# Side chain by side chain: a minibinder for ribonuclease VapC

VapC is a bacterial ribonuclease, the toxin of the VapBC toxin–antitoxin pair. The site considered here spans several of its helices and their neighboring loops, and mixes hydrophobic side chains with exposed backbone groups.

Target sequence: MNLLLDTHVWIWSVGSPDRVSTRARAALLKPRNTVALSPVSIWEALLLAEKGRVELAPDPWWWIRSALATWPMRELPLTHEVALRSRSVRLPHDDPADRFIAATAMVHGFTLVTADRTLLECPDIRVLPAT

Starting minibinder, 91 residues: SEEEQEKLEKAAKLYMFAIIRHLSTILKLSRDEKVKKLALKLFQRALKLAKLRITRKILQQIKDIAEALDKLKKEAEKKKKARKAATGESN

Predicted complex (target, then binder):
């Protein structure tokens, strides 16, 4: 399977694994599965930490670089096509990170691993519940 | 076998995640620069080991590093708790 993590699932998988379901964790650790991350998730993780919504100790730069070094993942790029599709994916609100990540999954044909109900219900993408 | 190799690689990845969690806590809580320096050296060693083909010997070395960092983490937590109790009593 080709799996794209949403930002919180990436952070939880490394730092708070009890927040990820046993089924989702098994899929993410299976060697035959490709696990990928969007550059948007790096940007979003920094923003969440800046706003105090996640703690990436001792500091977000160290945490992010260490997590990536520990778990190398495929980078799914933010292309012109992803940007165009970000405005056509059918989501009930305009969260830019959600739209870019959903569009990334759609354009590259990846299954999005998420706990977010609105992403799980998006008709334009394949999804795997994280919880 | 391929099944055995997959189990070793999964276990190594889980220990590496634990190492990150322990190290994150040590770097946040410890006021001892020698402890922080040791923890970072252990992490760098674990990263190098994780890039090799994971054998049972390599996995055991990663596990040993994870356990060493867990001990340093618990010591840092205990010292922080002692500092908080002493500071709270002085106020």
């Amino acid at each position: 399977m080709n799996l794209l993590l949403d930002t919180h699932v990436w952070i939880w998988s490394v730092g708070s694994p009890d927040r990820v379901s046993t089924r989702a964790r098994a899929a993410l650790l299976k060697p035959r599965n490709t696990v990928a991350l969007s550059p948007v998730s790096i940007w979003e993780a920094l923003l969440l930490a800046e706003k105090g919504r996640v703690e990436l100790a001792p500091d977000p730069w160290w945490w992010i670089r260490s997590a990536l070094a520990t778990w190398p993942m495929r980078e799914l790029p933010l292309t012109h096509e992803v940007a165009l599709r970000s405005r056509s994916v059918r989501l009930p609100h305009d969260d830019p990170a959600d739209r870019f990540i959903a569009a990334t999954a759609m354009v590259h044909g990846f299954t999005l691993v998420t706990a977010d109900r609105t992403l799980l219900e998006c008709p334009d993408i394949r999804v795997l519940p994280a919880t | 076998s391929e099944e055995e190799q997959e189990k070793l690689e999964k276990a190594a990845k889980l220990y590496m995640f634990a190492i990150i969690r322990h190290l994150s806590t040590i770097l946040k809580l410890s006021r001892d620069e020698k402890v922080k320096k040791l923890a970072l050296k252990l992490f760098q060693r674990a990263l190098k080991l994780a890039k090799l083909r994971i054998t049972r010997k390599i996995l055991q070395q990663i596990k040993d590093i994870a356990e060493a960092l867990d001990k340093l983490k618990k010591e840092a937590e205990k010292k922080k708790k002692a500092r908080k109790a002493a500071t709270g009593e002085s106020n």

The binder meets the site mainly through helix 1, which runs from the target's Pro31 and Leu29, past Trp71 and Val14, to Trp62 and the loop holding Glu55, Ala57 and Pro58. Binder helix 2 adds contacts with the target's Ser66 and Ala69.

None of these binders has been made or assayed; structures and binding effects alike are predictions. Each design is built from, and compared with, the best one so far, called the reference. All mutations are in the binder.

## S24Y

Predicted binding is greatly reduced by S24Y. In the starting design, Ser24 on binder helix 1 hydrogen bonds to the backbone of the target's Ala57. The tyrosine variant has no reliable bound arrangement. Tyrosine also has a hydroxyl, but holds it beyond a large ring, probably too far out to make the same bond.

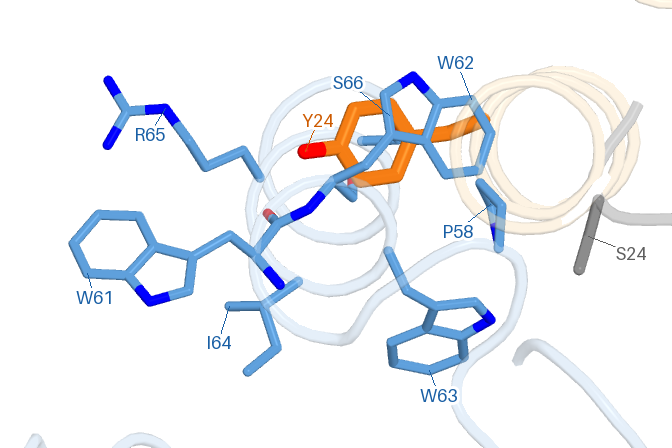
S24Y laid onto the reference's pose, with the old side chain gray, the new one orange, and target residues including Pro58, Trp62 and Trp63 blue. In every panel, a dashed line is a polar contact in that particular model; the text goes by what most predictions agree on, which may be fewer bonds.

## R21E

R21E scores far below the reference. Arg21, on binder helix 1, hydrogen bonds to the backbone of the target's Val14 and lies against Gly15 and Pro17. With glutamate, the binder cannot be placed with confidence. Arginine can donate a hydrogen bond to a backbone carbonyl, while the shorter, negative glutamate cannot, which may explain the loss.

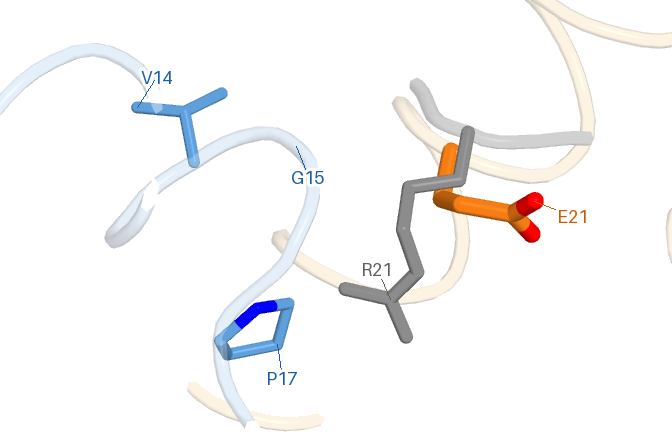
R21E beside the target's Val14, Gly15 and Pro17.

## L47K

With L47K, predicted binding is sharply reduced. Leu47 on binder helix 2 rests against the target's Ala69, whereas lysine only grazes it. An alanine methyl group offers nothing to a charge, so a branched hydrocarbon is plausibly the better partner.

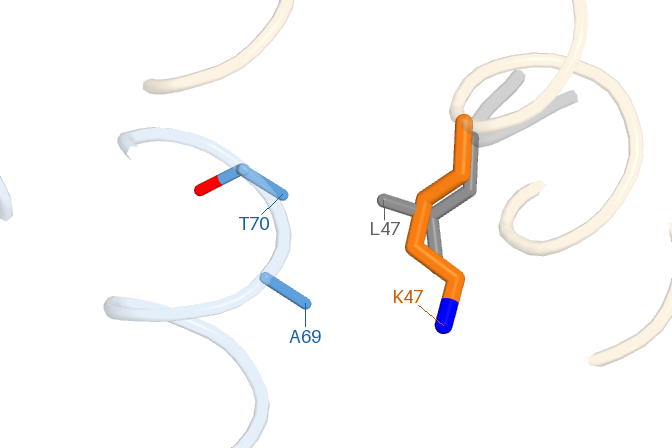
L47K near the target's Ala69 and Thr70.

## K36R+N91R

The pair K36R+N91R scores far below the reference. Binder position 36 is in helix 2 and position 91 ends the chain, and neither keeps a steady contact with VapC before or after. Elsewhere, the binder's Arg21 loses its hydrogen bond to the target's Val14 backbone. That may contribute, but the contacts do not show how either mutation would cause it.

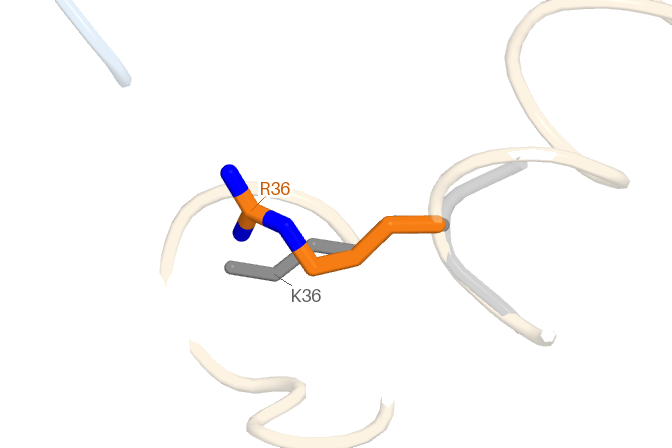
K36R, with no target residue near enough to draw.

## R21L

R21L leaves predicted binding heavily reduced, and the model settles on no dependable complex. Leucine could in principle cover the target's Pro17, but its side chain cannot replace the arginine's bond to the Val14 backbone. Hydrophobic surface alone seems insufficient here.

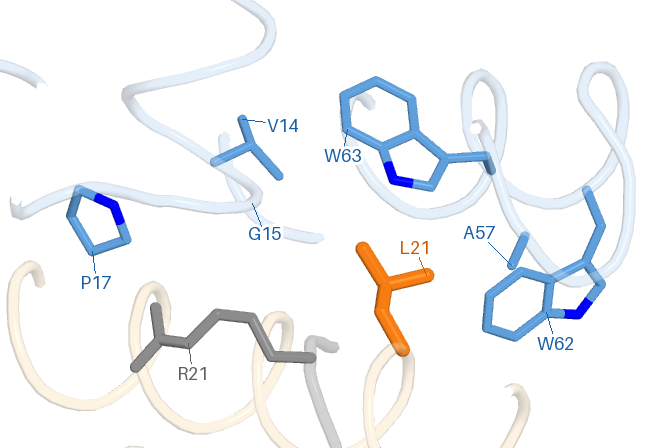
R21L with target residues including Val14, Gly15 and Pro17.

## F43Y+T55N

Together, F43Y+T55N score far below the reference. Phe43 on binder helix 2 leans on the target's Ser66, while the binder's Thr55 sits in a loop with no lasting target contact. The variant's placement is uncertain. The added hydroxyl may crowd the interface, or the loop change may disturb the fold; this design cannot separate the two.

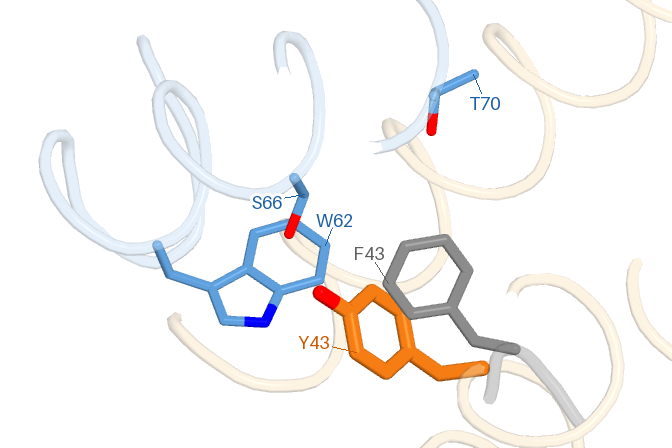
F43Y overlaid on the reference's pose, near the target's Trp62, Ser66 and Thr70.

## F17R+S24Q

Predicted binding is much reduced for F17R+S24Q. On binder helix 1, Phe17 normally nestles among the target's Val14, Thr70 and Trp71, and the binder's Ser24 bonds to the target's Ala57 backbone. No trustworthy pose emerges for the variant. A charge in a largely nonpolar patch and a longer side chain at a close backbone contact could each be costly.

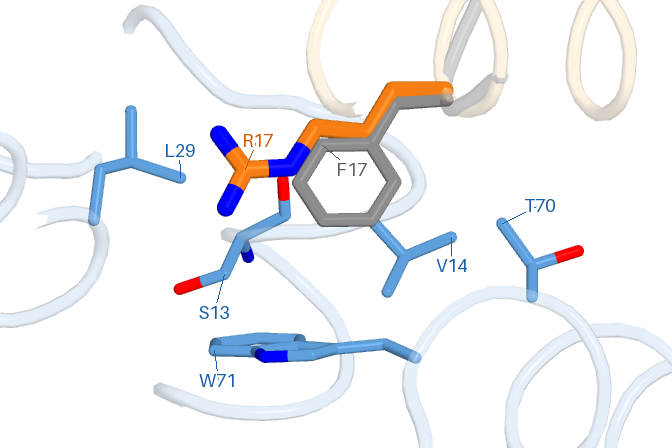
F17R set onto the reference's pose, with target residues including Val14, Thr70 and Trp71.

## R21V

The R21V design falls far below the reference, with no clear binding pose. Valine is short, is a poor helix former and has no side-chain donor for the target's Val14 backbone. Glutamate, leucine and valine all lack arginine's reach and its donor groups, which suggests a shared cause.

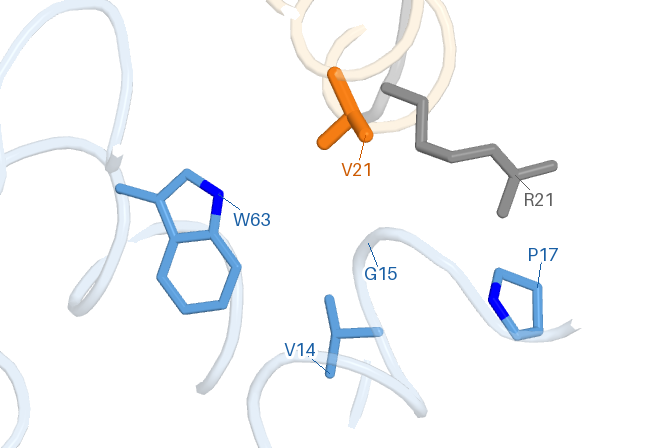
R21V next to the target's Val14, Gly15, Pro17 and Trp63.

## F17W

F17W scores below the reference. The binder's Phe17 touches the target's Val14, Thr70 and Trp71; tryptophan keeps Trp71 but trades the other two for Ser13 and Leu29. The larger ring is still accommodated, though apparently in a less favorable position.

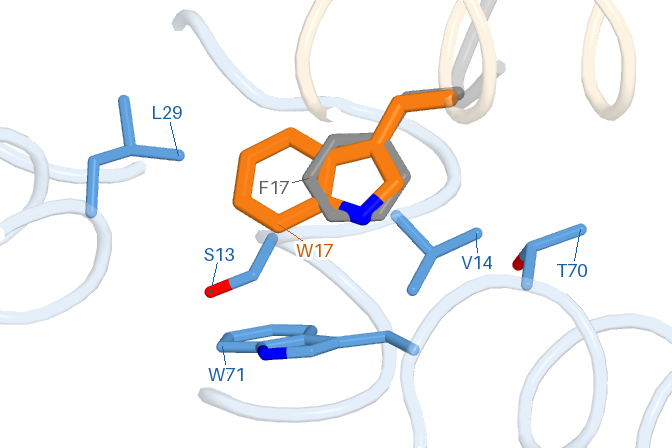
F17W among the target's Ser13, Val14, Leu29, Thr70 and Trp71.

## L27V

L27V strongly reduces predicted binding. From late in binder helix 1, Leu27 spans the target's Pro58 and Trp62, while valine reaches only Pro58. Both side chains are hydrophobic, so the likely problem is length: one carbon fewer gives up the contact with the tryptophan.

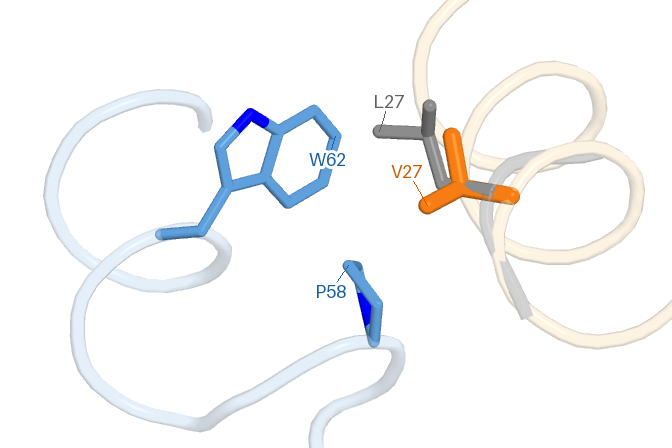
L27V facing the target's Pro58 and Trp62.

## E6L

Predicted binding is reduced with E6L. Glu6, early in binder helix 1, lies against the target's Pro31, and so does leucine, so the contacts do not explain the drop. A charged side chain may simply suit this edge of the interface better.

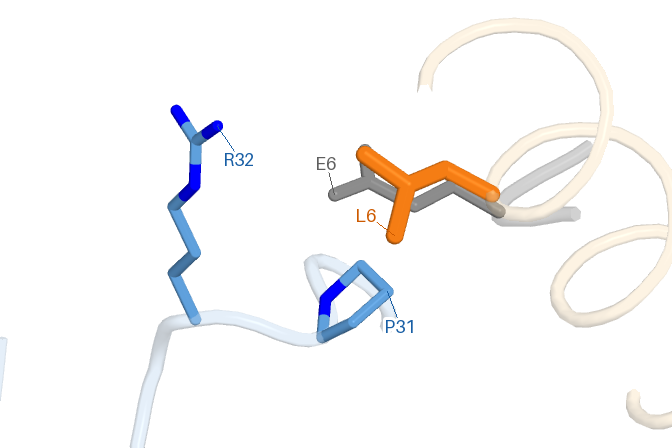
E6L alongside the target's Pro31 and Arg32.

## I20R

I20R lands far below the reference. Ile20, midway along the binding face of helix 1, fits against the target's Val14, Ser66 and Thr70. With arginine, the prediction finds no convincing way to dock the binder. A long, charged side chain is probably hard to house in such a central spot.

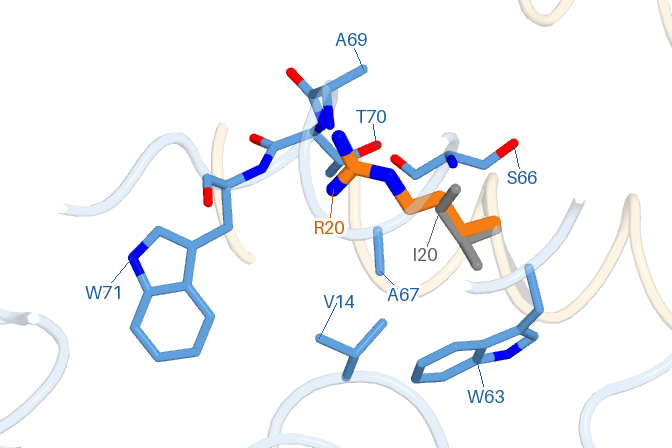
I20R superimposed on the reference's pose, with target residues including Val14, Ser66 and Thr70.

## R21L+L47I

Combining R21L+L47I greatly reduces predicted binding. The mutations alter the binder residues that meet the target's Val14 backbone and Ala69, respectively, and the resulting pose is unreliable. R21L already causes a large loss alone, so little can be learned about isoleucine at position 47.

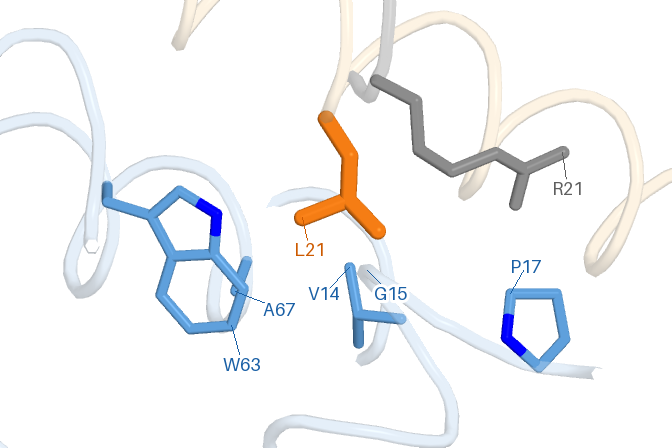
R21L in the double mutant, laid onto the reference's pose near target residues including Val14, Gly15 and Pro17.

## L14V+F43T

L14V+F43T also scores far below the reference. Leu14 on binder helix 1 contacts the target's Leu29, and Phe43 on binder helix 2 contacts the target's Ser66. The variant has no well-defined bound position. Both replacements are smaller and beta-branched, so either might leave a gap or weaken its helix.

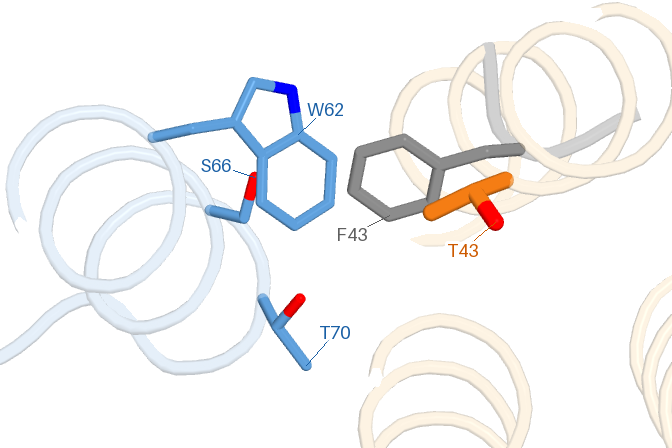
F43T near the target's Trp62, Ser66 and Thr70.

## K10I+K80S

Predicted binding is improved by K10I+K80S. Lys10 on binder helix 1 touches only the target's Leu29, whereas isoleucine touches both Leu29 and Pro31. Position 80, on binder helix 3, has no steady target contact as lysine or serine. A hydrophobic side chain bridging two nonpolar residues is a plausible explanation, although neither mutation is tried alone. Both carry forward in the new reference.

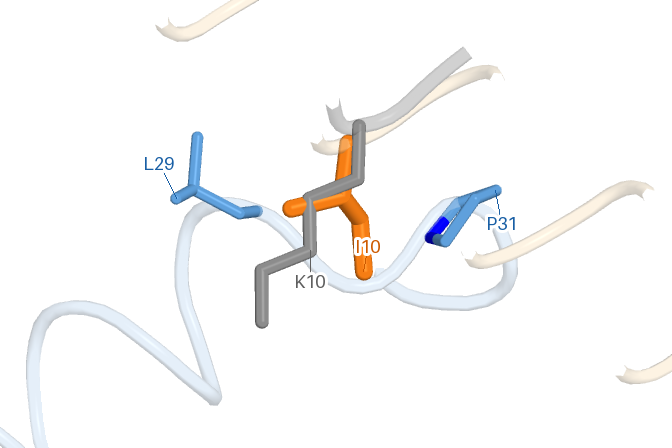
K10I beside the target's Leu29 and Pro31.

## K13I+L40Y

Against the new reference, K13I+L40Y shows greatly reduced predicted binding. Lys13 on binder helix 1 lies along the target's Leu29 and Trp71, while Leu40 on binder helix 2 just brushes the target's Trp62. The mutant complex is too uncertain to read. Isoleucine may lack lysine's reach, or tyrosine may be too bulky for its place.

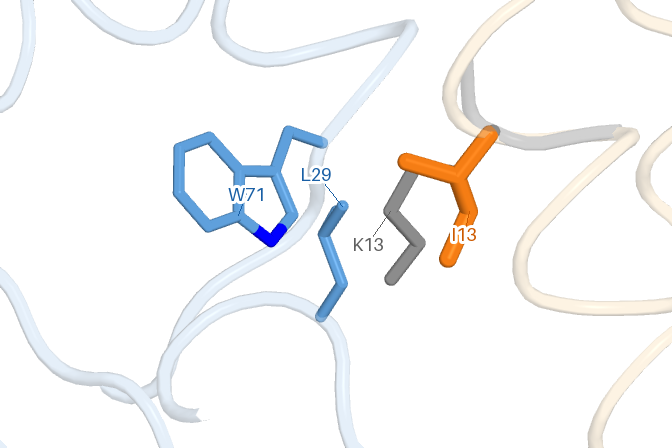
K13I mapped onto the reference's pose, by the target's Leu29 and Trp71.

## F17N

F17N scores far below the reference. In this background the binder's Phe17 contacts the target's Val14 and Trp71. Asparagine keeps only Trp71, and the binder's Lys13 loses its own contact with that tryptophan. A small polar amide appears to be a poor substitute for a ring in this hydrophobic patch.

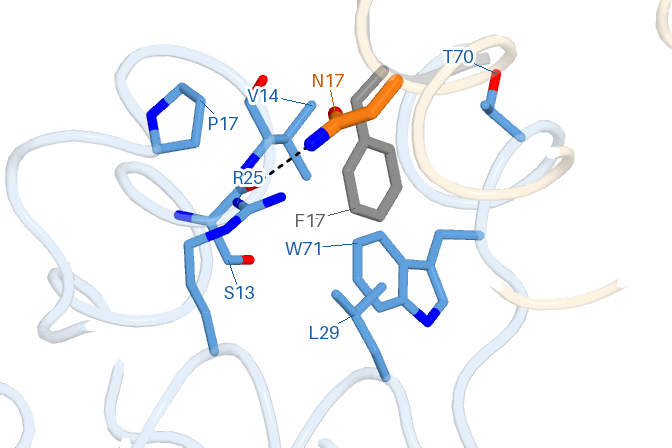
F17N with target residues including Val14, Leu29, Thr70 and Trp71.

## D64S

Predicted binding is essentially unchanged by D64S. Position 64 lies on binder helix 3, and neither aspartate nor serine makes a persistent contact with VapC, which fits the neutral result. The mutation is not carried forward.

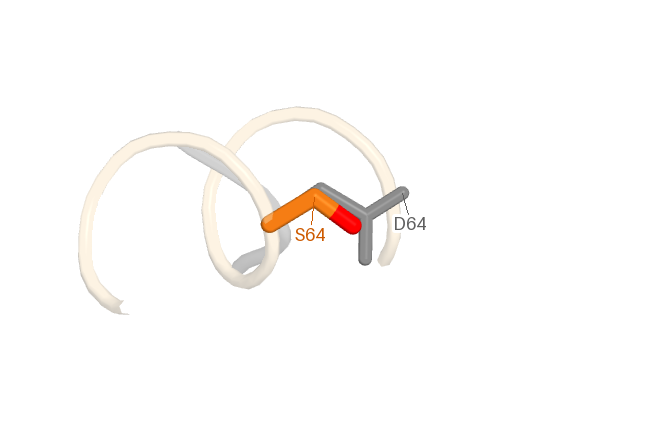
D64S, with no target residue within drawing range.

## I20H

I20H scores above the reference and is kept. The binder's Ile20 touches the target's Val14, Ser66 and Thr70. Histidine retains these and extends to Trp62, Trp63 and Ala67, with modelled hydrogen bonds to Ser66 and to the backbones of Trp63 and Ala67.

Neighboring contacts shift too. The binder's Phe17 gains the target's Thr70 and loses Val14, while the binder's Met16 and Phe43 both lose contact with Thr70.

Histidine's compact ring can lie against nonpolar surfaces while donating or accepting hydrogen bonds, and it need not carry a charge. That may be why it suits a position where the longer, positively charged arginine does not.

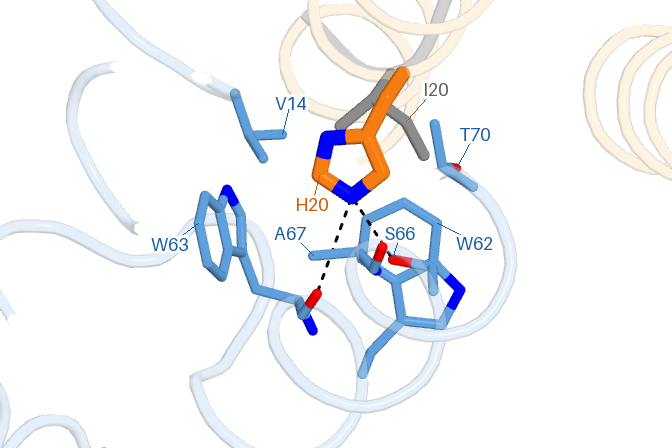
I20H among the target's Val14, Trp62, Trp63, Ser66, Ala67 and Thr70.

## K10I+I20H+K80S

The best design of the series carries K10I+I20H+K80S. It scores far above the starting design, and its interface is predicted with confidence.

Final sequence: SEEEQEKLEIAAKLYMFAIHRHLSTILKLSRDEKVKKLALKLFQRALKLAKLRITRKILQQIKDIAEALDKLKKEAEKKSKARKAATGESN

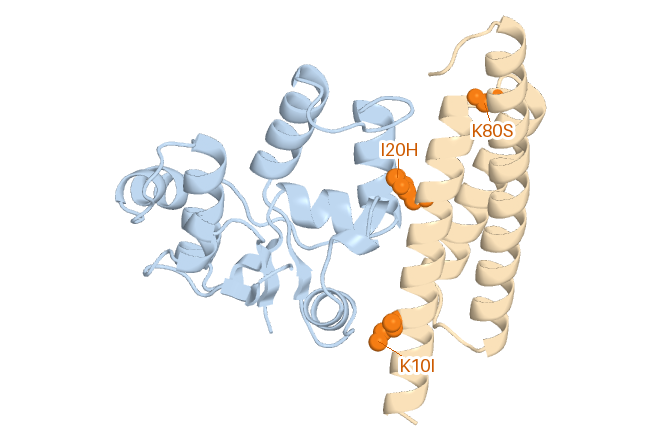
The whole final complex, with the target pale blue, the binder pale orange and the side chains of K10I, I20H and K80S as orange spheres.

## What VapC wants from a binder

The predictions favor a helix that combines hydrophobic contact with hydrogen bonds to the target's backbone. Three binder positions supply those bonds: a compact histidine at 20 for the target's Trp63 and Ala67, a long arginine at 21 for Val14, and a small serine at 24 for Ala57.

Around them, the models prefer nonpolar side chains of a particular size. Phenylalanine at binder position 17 outranks both tryptophan and asparagine beside the target's Trp71. Leucine at 27 reaches the target's Trp62 where valine falls short, and leucine at 47 suits its Ala69 better than lysine does. The binder's Ile10, Lys13 and Leu14 cover the target's Leu29, and the binder's Phe43 meets the target's Ser66, though the evidence for these four comes only from paired mutations. A salt bridge from the binder's Lys28 to the target's Glu55 is present in both the starting and final models, but its contribution is untested.

The predictions argue against replacing the binder's Arg21, placing long charged side chains at 20 or 47, adding bulk at 24, or shrinking 17 or 27. Extra hydrophobicity is no general remedy, since glutamate outranks leucine at position 6. Even changes away from the interface deserve a check, because they too can reduce predicted binding.